User: What surface does this 68-residue minibinder cover on UPF0102 protein C4571_03005, from the Parcubacteria group?

Target: MLKTTSTDNLMKNGKEIGKSGEDLACEYLVKERYRILYRNYRQPWGEIDIITTSKDKTLVFIEVKAMRKLGNAAKEGFQPEDNLTKAKLLKTQRMCTMFVAKHPELIDEERGWRIDLIALTLEEKSVIINHYKNI

Starting binder: DDEEFADFRLRLLFRAFPRFMPELPPGGNNFTLTLDDDGTVRVYDDDSPKPDAEKTLSPEELEELASQ

Backbone model:
Amino acid sequence: MLKTTSTDNLMKNGKEIGKSGEDLACEYLVKERYRILYRNYRQPWGEIDIITTSKDKTLVFIEVKAMRKLGNAAKEGFQPEDNLTKAKLLKTQRMCTMFVAKHPELIDEERGWRIDLIALTLEEKSVIINHYKNI
Amino acid sequence: DDEEFADFRLRLLFRAFPRFMPELPPGGNNFTLTLDDDGTVRVYDDDSPKPDAEKTLSPEELEELASQ
């Protein structure tokens, strides 16, 4: 059994788990033959977690969401914020449209672009990865 | 402390997966990764009750991952 300490073996609060979740999402994407173009693409008006091209040359914008499952019930982070979730998707869509306008060389005419969600459900001993395409 | 222990185990799982499970089954959209107390990493595809891949990490391999 591995020892635990307060220093080298501890992950920091939720920020460190979110960053580690993004790393796992990138490893999943690479194994699925996506090419990572950008991570943490930020502009004053918003951000996109990962920008990729898929193996069929589609430009794919990836949002990563991690949720912790506590005890006997899963915690969902969007109960009363369902309207905020829709607003975030619209904001992401605008960010993607602006990116596409700025980078026409990355668009394959037949394949275009889409937005995907990679959802990570985190438990004590497991991670469930769900990839939702074209949200 | 339970949260800290769970975070540590997840970190080990995140680090073990790319090194010791290099291939995912083709075409899957849903995967479950587990790390058991005995150091065994398992990958399950599409809620299959049987793992698609598994590997029991040695204590040395676990210690190496923990030291990153």

Model: It covers a helix face and the neighbouring strand. The binder's first helix lies across target Ile17, Leu24 and Val127, while its first strand pairs with the target's backbone at Val127 and Ile129. All structures and binding effects here are a model's predictions, with nothing measured.

User: What happens with binder glycine 28 to threonine, leucine 33 to isoleucine and leucine 35 to lysine?

Model: Predicted affinity falls relative to the start. Leu33 originally rests against target Leu24 and Ile129, and both mutated leucines make backbone hydrogen bonds to the target. The new design cannot be placed reliably, and no single mutation can be blamed.

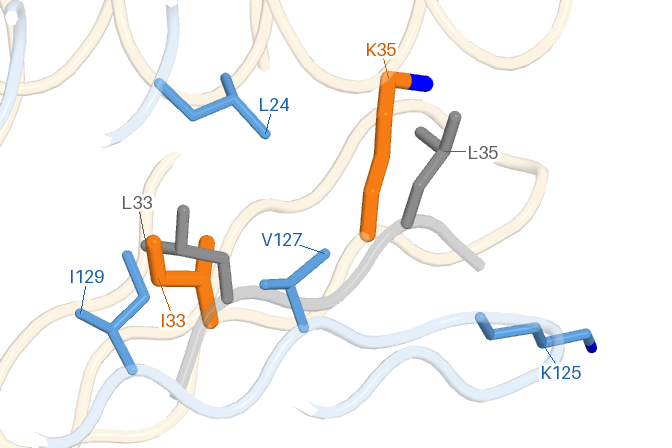
Leucine 33 to isoleucine and leucine 35 to lysine, old side chains gray and new orange, with target Leu24, Lys125, Val127 and Ile129 in blue. In every panel, a dashed line is a polar contact in that particular model; the discussion ignores those that don't recur across predictions.

User: And phenylalanine 8 to leucine?

Model: It scores about level with the start. Neither side chain keeps a contact with the target.

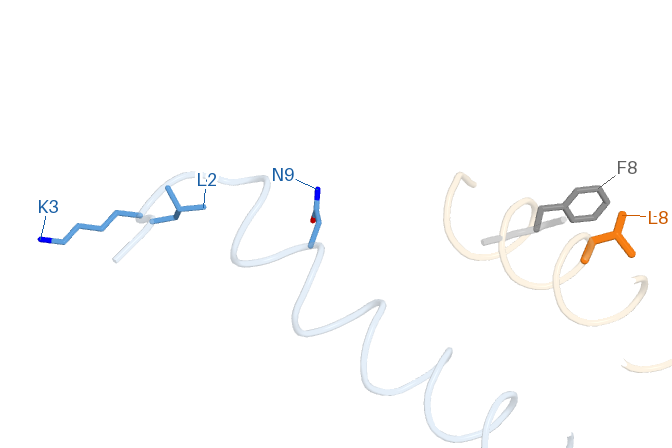
Phenylalanine 8 to leucine, with target Leu2, Lys3 and Asn9.

User: What about phenylalanine 8 to isoleucine, leucine 12 to glutamine and alanine 66 to valine?

Model: Predicted affinity is essentially unchanged. None of these helix positions consistently meets the target before or after, though binder Asp7 loses touch with target Ile17.

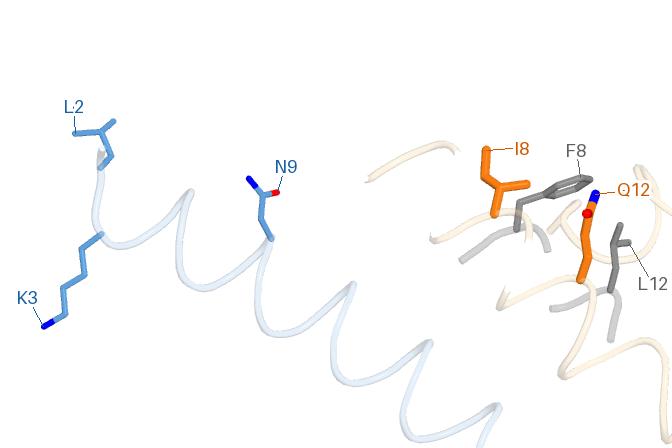
Phenylalanine 8 to isoleucine and leucine 12 to glutamine, with target Leu2, Lys3 and Asn9.

User: How does the binder's leucine 24 to phenylalanine fare?

Model: It is expected to bind about as well as the start. This loop residue keeps its contact with target Tyr28 and gives up Lys31.

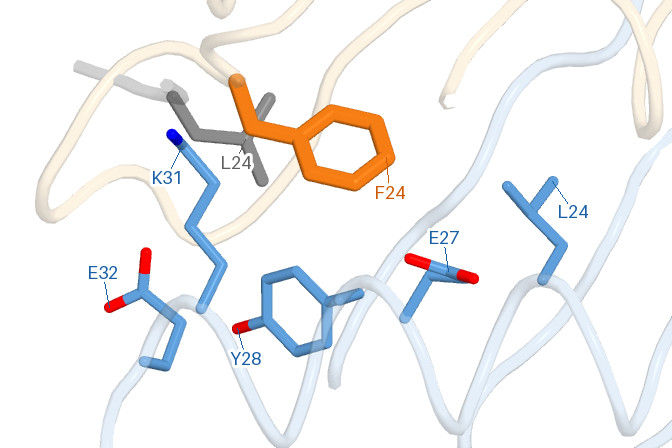
Binder leucine 24 to phenylalanine, with target Tyr28 and Lys31.

User: And leucine 13 to aspartate?

Model: That is predicted to diminish binding sharply. Leu13 lies against target Ser126 and Val127, whereas the mutant has no dependable placement. Burying a charge beside valine is probably costly.

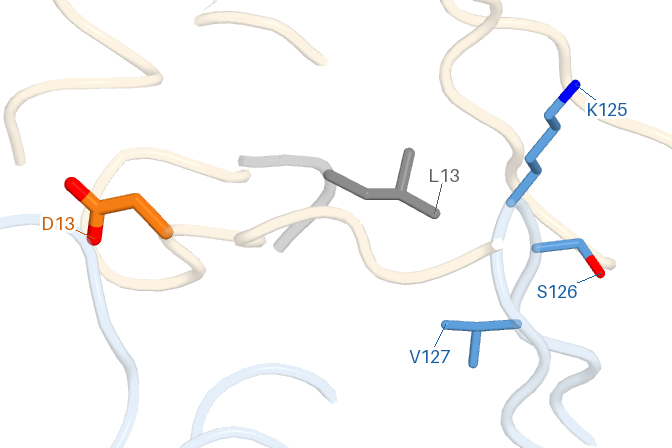
Leucine 13 to aspartate, overlaid on the earlier pose, with target Ser126 and Val127.

User: What of leucine 13 to histidine, proline 22 to glutamate and leucine 33 to phenylalanine?

Model: The design scores far below the start, and its position becomes uncertain. Pro22 only grazes target Lys31, but both leucines meet hydrophobic surface. Polarity at 13 or crowding at 33 could be responsible.

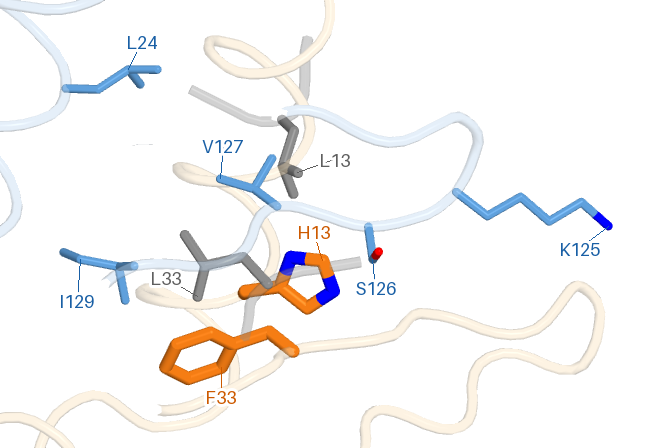
Leucine 33 to phenylalanine and leucine 13 to histidine, with target Leu24, Val127 and Ile129.

User: And leucine 33 to asparagine alone?

Model: This is expected to be a much weaker binder, and no trustworthy complex emerges. A polar amide presumably cannot replace leucine against target Leu24 and Ile129, although its backbone could still pair with Val127.

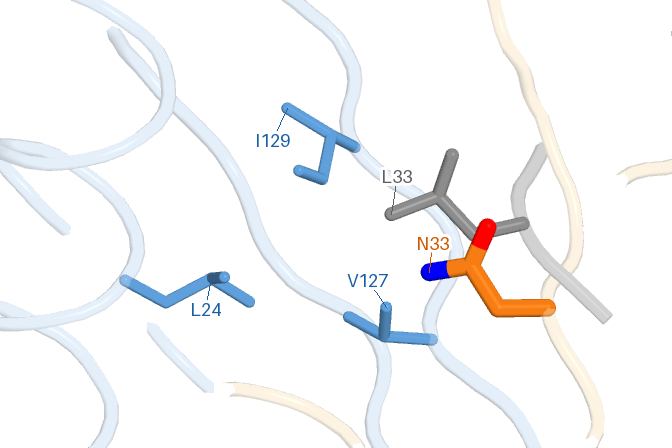
Leucine 33 to asparagine, with target Leu24, Val127 and Ile129.

User: How about aspartate 7 to methionine, leucine 12 to glycine and phenylalanine 17 to valine?

Model: Predicted affinity falls, and the binding geometry is unresolved. The mutations remove the charge paired with target Arg68 and the ring against target Leu24 and Lys31, while glycine may loosen the helix. Their effects cannot be separated here.

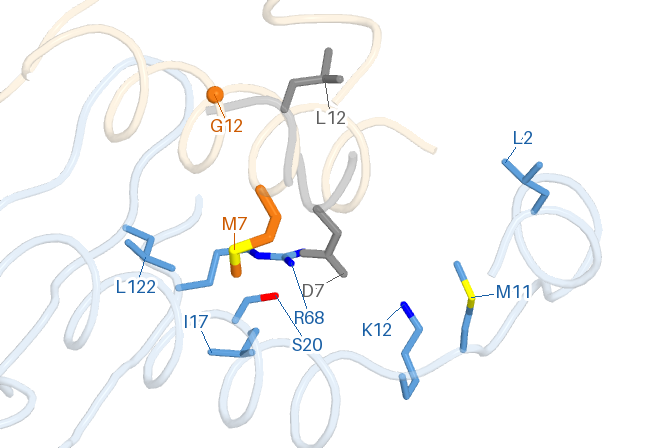
Aspartate 7 to methionine and leucine 12 to glycine, with target Ile17 and Arg68.

User: What does threonine 32 to valine do?

Model: It leaves predicted binding about the same, so the start remains the running best. Both side chains touch target Ile128 and have a branched shape that suits strands, suggesting the hydroxyl is dispensable.

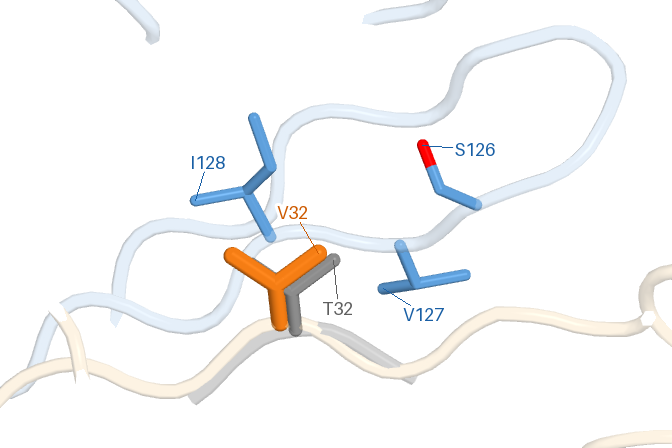
Threonine 32 to valine, with target Ser126, Val127 and Ile128.

User: And aspartate 45 to glutamine?

Model: It is predicted to boost binding greatly, giving a new running best. Neither residue, on the second strand, holds a target contact. Elsewhere, binder Phe17 gains target Ile129 and binder Met21 gains Glu27 and Tyr28, while some contacts with target Ile17, Lys31 and Ser126 lapse. Removing the charge may change how the binder settles, but the contacts offer no direct explanation.

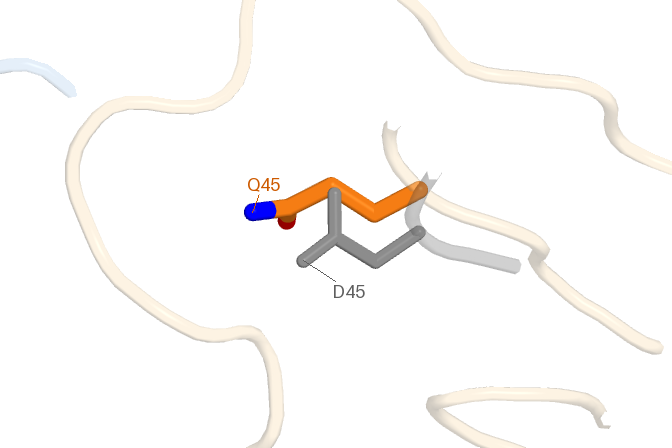
Aspartate 45 to glutamine, with no target residue near enough to draw.

User: With Gln45 carried forward, what about asparagine 30 to tyrosine?

Model: The design scores far below the running best. Asn30 brushes target Ile129 and Asn130; tyrosine presses against Asn130, and the binder shifts. Despite gains elsewhere, binder Leu13, Phe17 and Met21 lose target Val127, Ile129 and Glu27, respectively. The bulky strand residue may be levering the helix out of place.

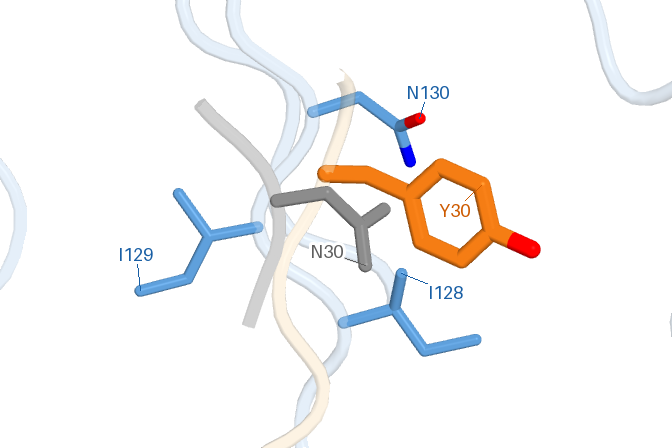
Asparagine 30 to tyrosine, with target Ile128, Ile129 and Asn130.

User: And phenylalanine 14 to methionine?

Model: Predicted affinity rises, making this the running best. The helix residue keeps target Ile17, Ser20, Leu24 and Val127, and trades Gly21 and Leu122 for Leu120. A flexible hydrophobic chain may fit between the target's helix and sheet better than a rigid ring.

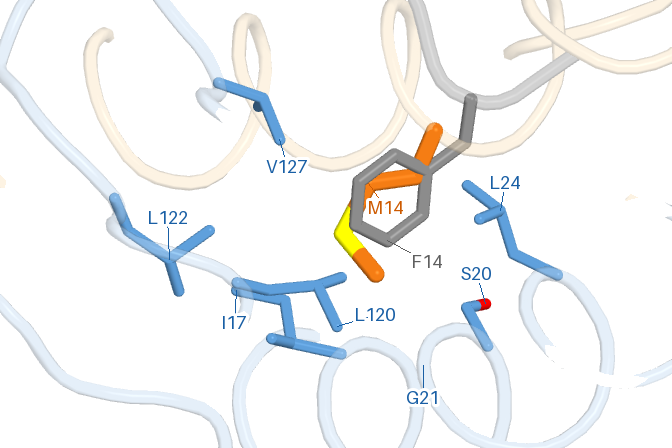
Phenylalanine 14 to methionine, with target Ile17, Leu24, Leu120 and Val127.

User: What comes of leucine 13 to arginine?

Model: A much weaker binder is expected. Leucine's fit against target Ser126 and Val127 gives way to an uncertain arrangement. Since aspartate also fares badly, this spot seems to reject either charge.

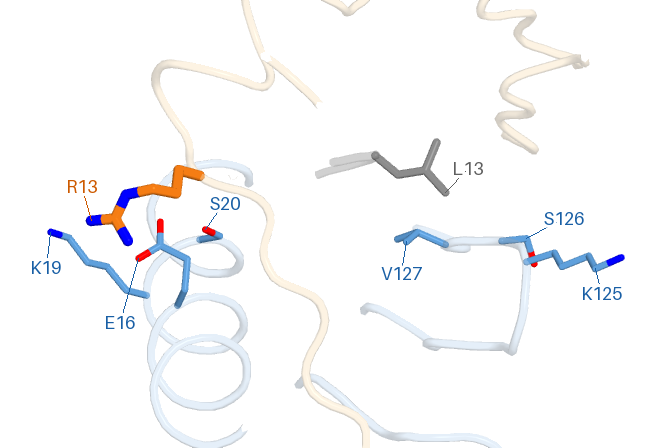
Leucine 13 to arginine, overlaid on the earlier pose, with target Ser126 and Val127.

User: And proline 18 to lysine?

Model: Predicted affinity falls steeply. Both residues touch target Glu27, but lysine forms no salt bridge with it. Although new contacts appear elsewhere, binder Met14 loses target Leu120 and Val127, and binder Phe31 loses side-chain contact with Ile129. Proline may shape the helix to keep those residues seated.

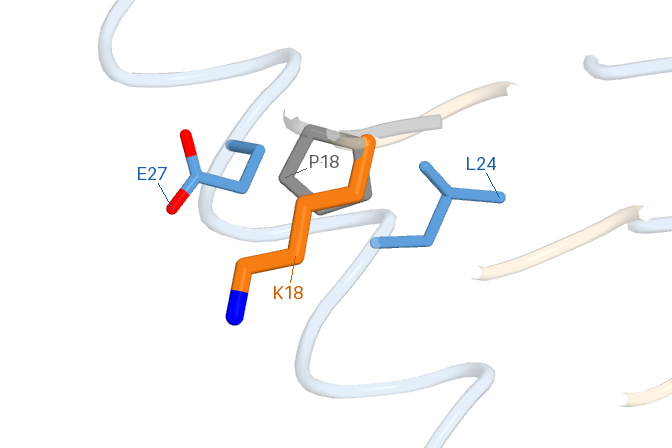
Proline 18 to lysine, with target Leu24 and Glu27.

User: How about proline 26 to arginine?

Model: It scores about even with the running best and is not kept. The loop proline skims target Lys31 and Glu32. Arginine reaches target Arg33, where repulsion between like charges may cancel the added contact.

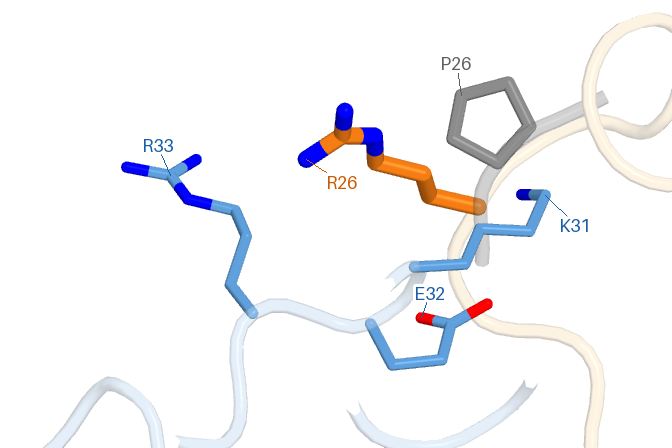
Proline 26 to arginine, with target Lys31, Glu32 and Arg33.

User: And aspartate 7 to alanine?

Model: Predicted affinity holds steady, and Asp7 stays. Alanine still touches target Asn13 but loses the salt bridge to Arg68. Binder Glu3 takes over that pairing, which may compensate.

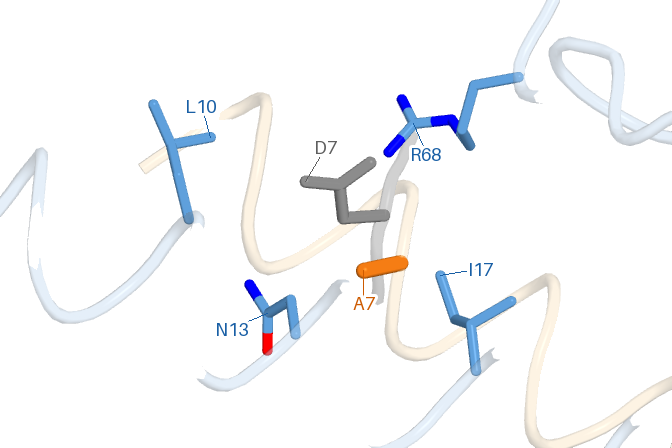
Aspartate 7 to alanine, with target Asn13 and Arg68.

User: What about glutamate 4 to aspartate, methionine 21 to leucine and aspartate 37 to glutamate?

Model: This is expected to be a stronger binder and becomes the running best. Leu21 meets target Glu27, Tyr28 and Lys31, as methionine does. Position 4 moves its faint contact from target Asn13 to Leu10, and position 37 has no lasting partner. Binder Leu24 gains a backbone hydrogen bond with target Lys31, and binder Leu33 settles against Val127. No single mutation can be credited.

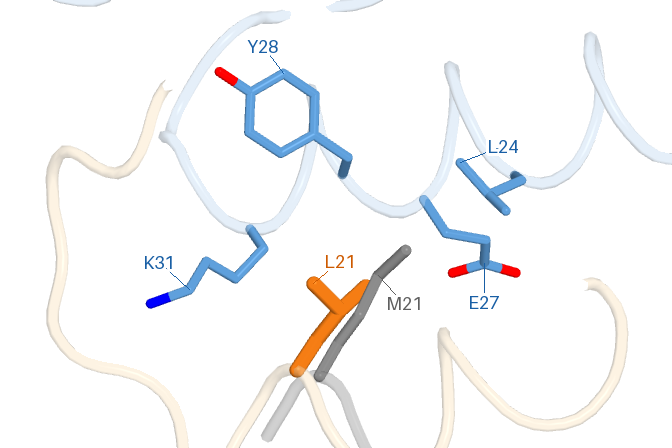
Methionine 21 to leucine, with target Glu27, Tyr28 and Lys31.

User: And leucine 13 to arginine, asparagine 29 to aspartate and threonine 32 to valine?

Model: Together they are predicted to diminish binding severely, leaving no reliable placement. Beforehand, Asn29 pairs with the backbone of target His131, and Thr32 lightly meets Val127 and Ile128. Losing Leu13 against target Ser126 and Val127 could suffice, given the earlier arginine result, though the others may contribute.

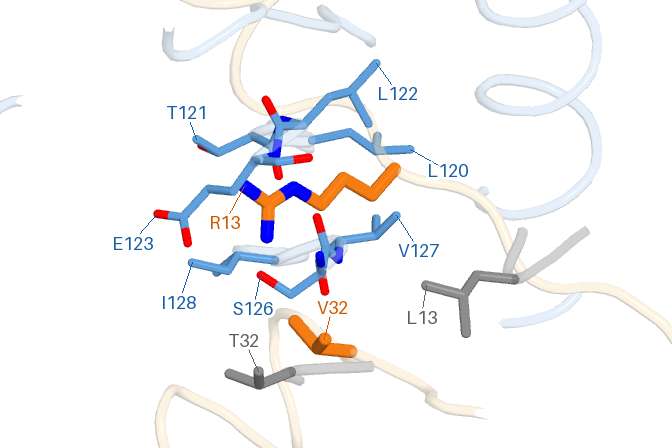
Leucine 13 to arginine and threonine 32 to valine, overlaid on the earlier pose, with target Ser126, Val127 and Ile128.

User: What does phenylalanine 17 to tyrosine do?

Model: It scores below the running best. The ring keeps target Leu24 but leaves Ile129 for Glu27 and Tyr28, both of which binder Leu21 loses. Binder Met14 also loses target Leu120. The hydroxyl may draw the ring toward more polar surroundings, displacing its neighbours.

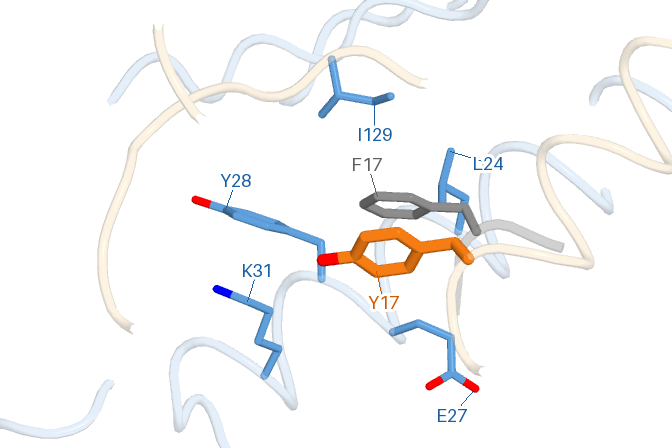
Phenylalanine 17 to tyrosine, with target Leu24, Glu27, Tyr28 and Ile129.

User: Which design is best overall?

Model: It combines aspartate 45 to glutamine, phenylalanine 14 to methionine, glutamate 4 to aspartate, methionine 21 to leucine and aspartate 37 to glutamate. By the model, it is far more likely to bind than the start.

Final binder: DDEDFADFRLRLLMRAFPRFLPELPPGGNNFTLTLDEDGTVRVYQDDSPKPDAEKTLSPEELEELASQ

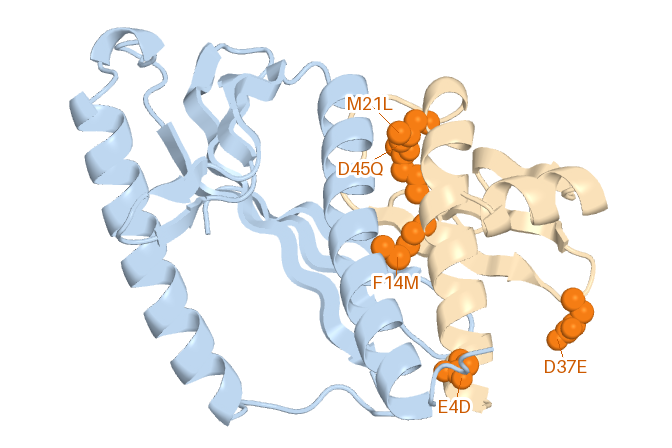
The final complex, target pale blue and binder pale orange, with side chains that differ from the start as orange spheres.

User: So what does this target want from a binder?

Model: The predictions favor a hydrophobic helix face beside a paired strand. Binder Leu10, Leu13, Met14 and Phe17 cover the patch around target Leu24, Leu120, Leu122, Val127 and Ile129, with methionine preferred to phenylalanine at 14. Binder Pro18 and Leu21 meet the target helix around Glu27. Binder Asn29, Phe31 and Leu33 pair through their backbones with target His131, Ile129 and Val127. An acidic partner for target Arg68 can apparently come from position 3 or 7, and away from the interface, glutamine is strongly favored over aspartate at 45.

On the binder, the predictions argue against either charge at 13, asparagine at 33, lysine at 18, and tyrosine at 17 or 30. New contacts seem worth little when they unseat the central hydrophobic residues.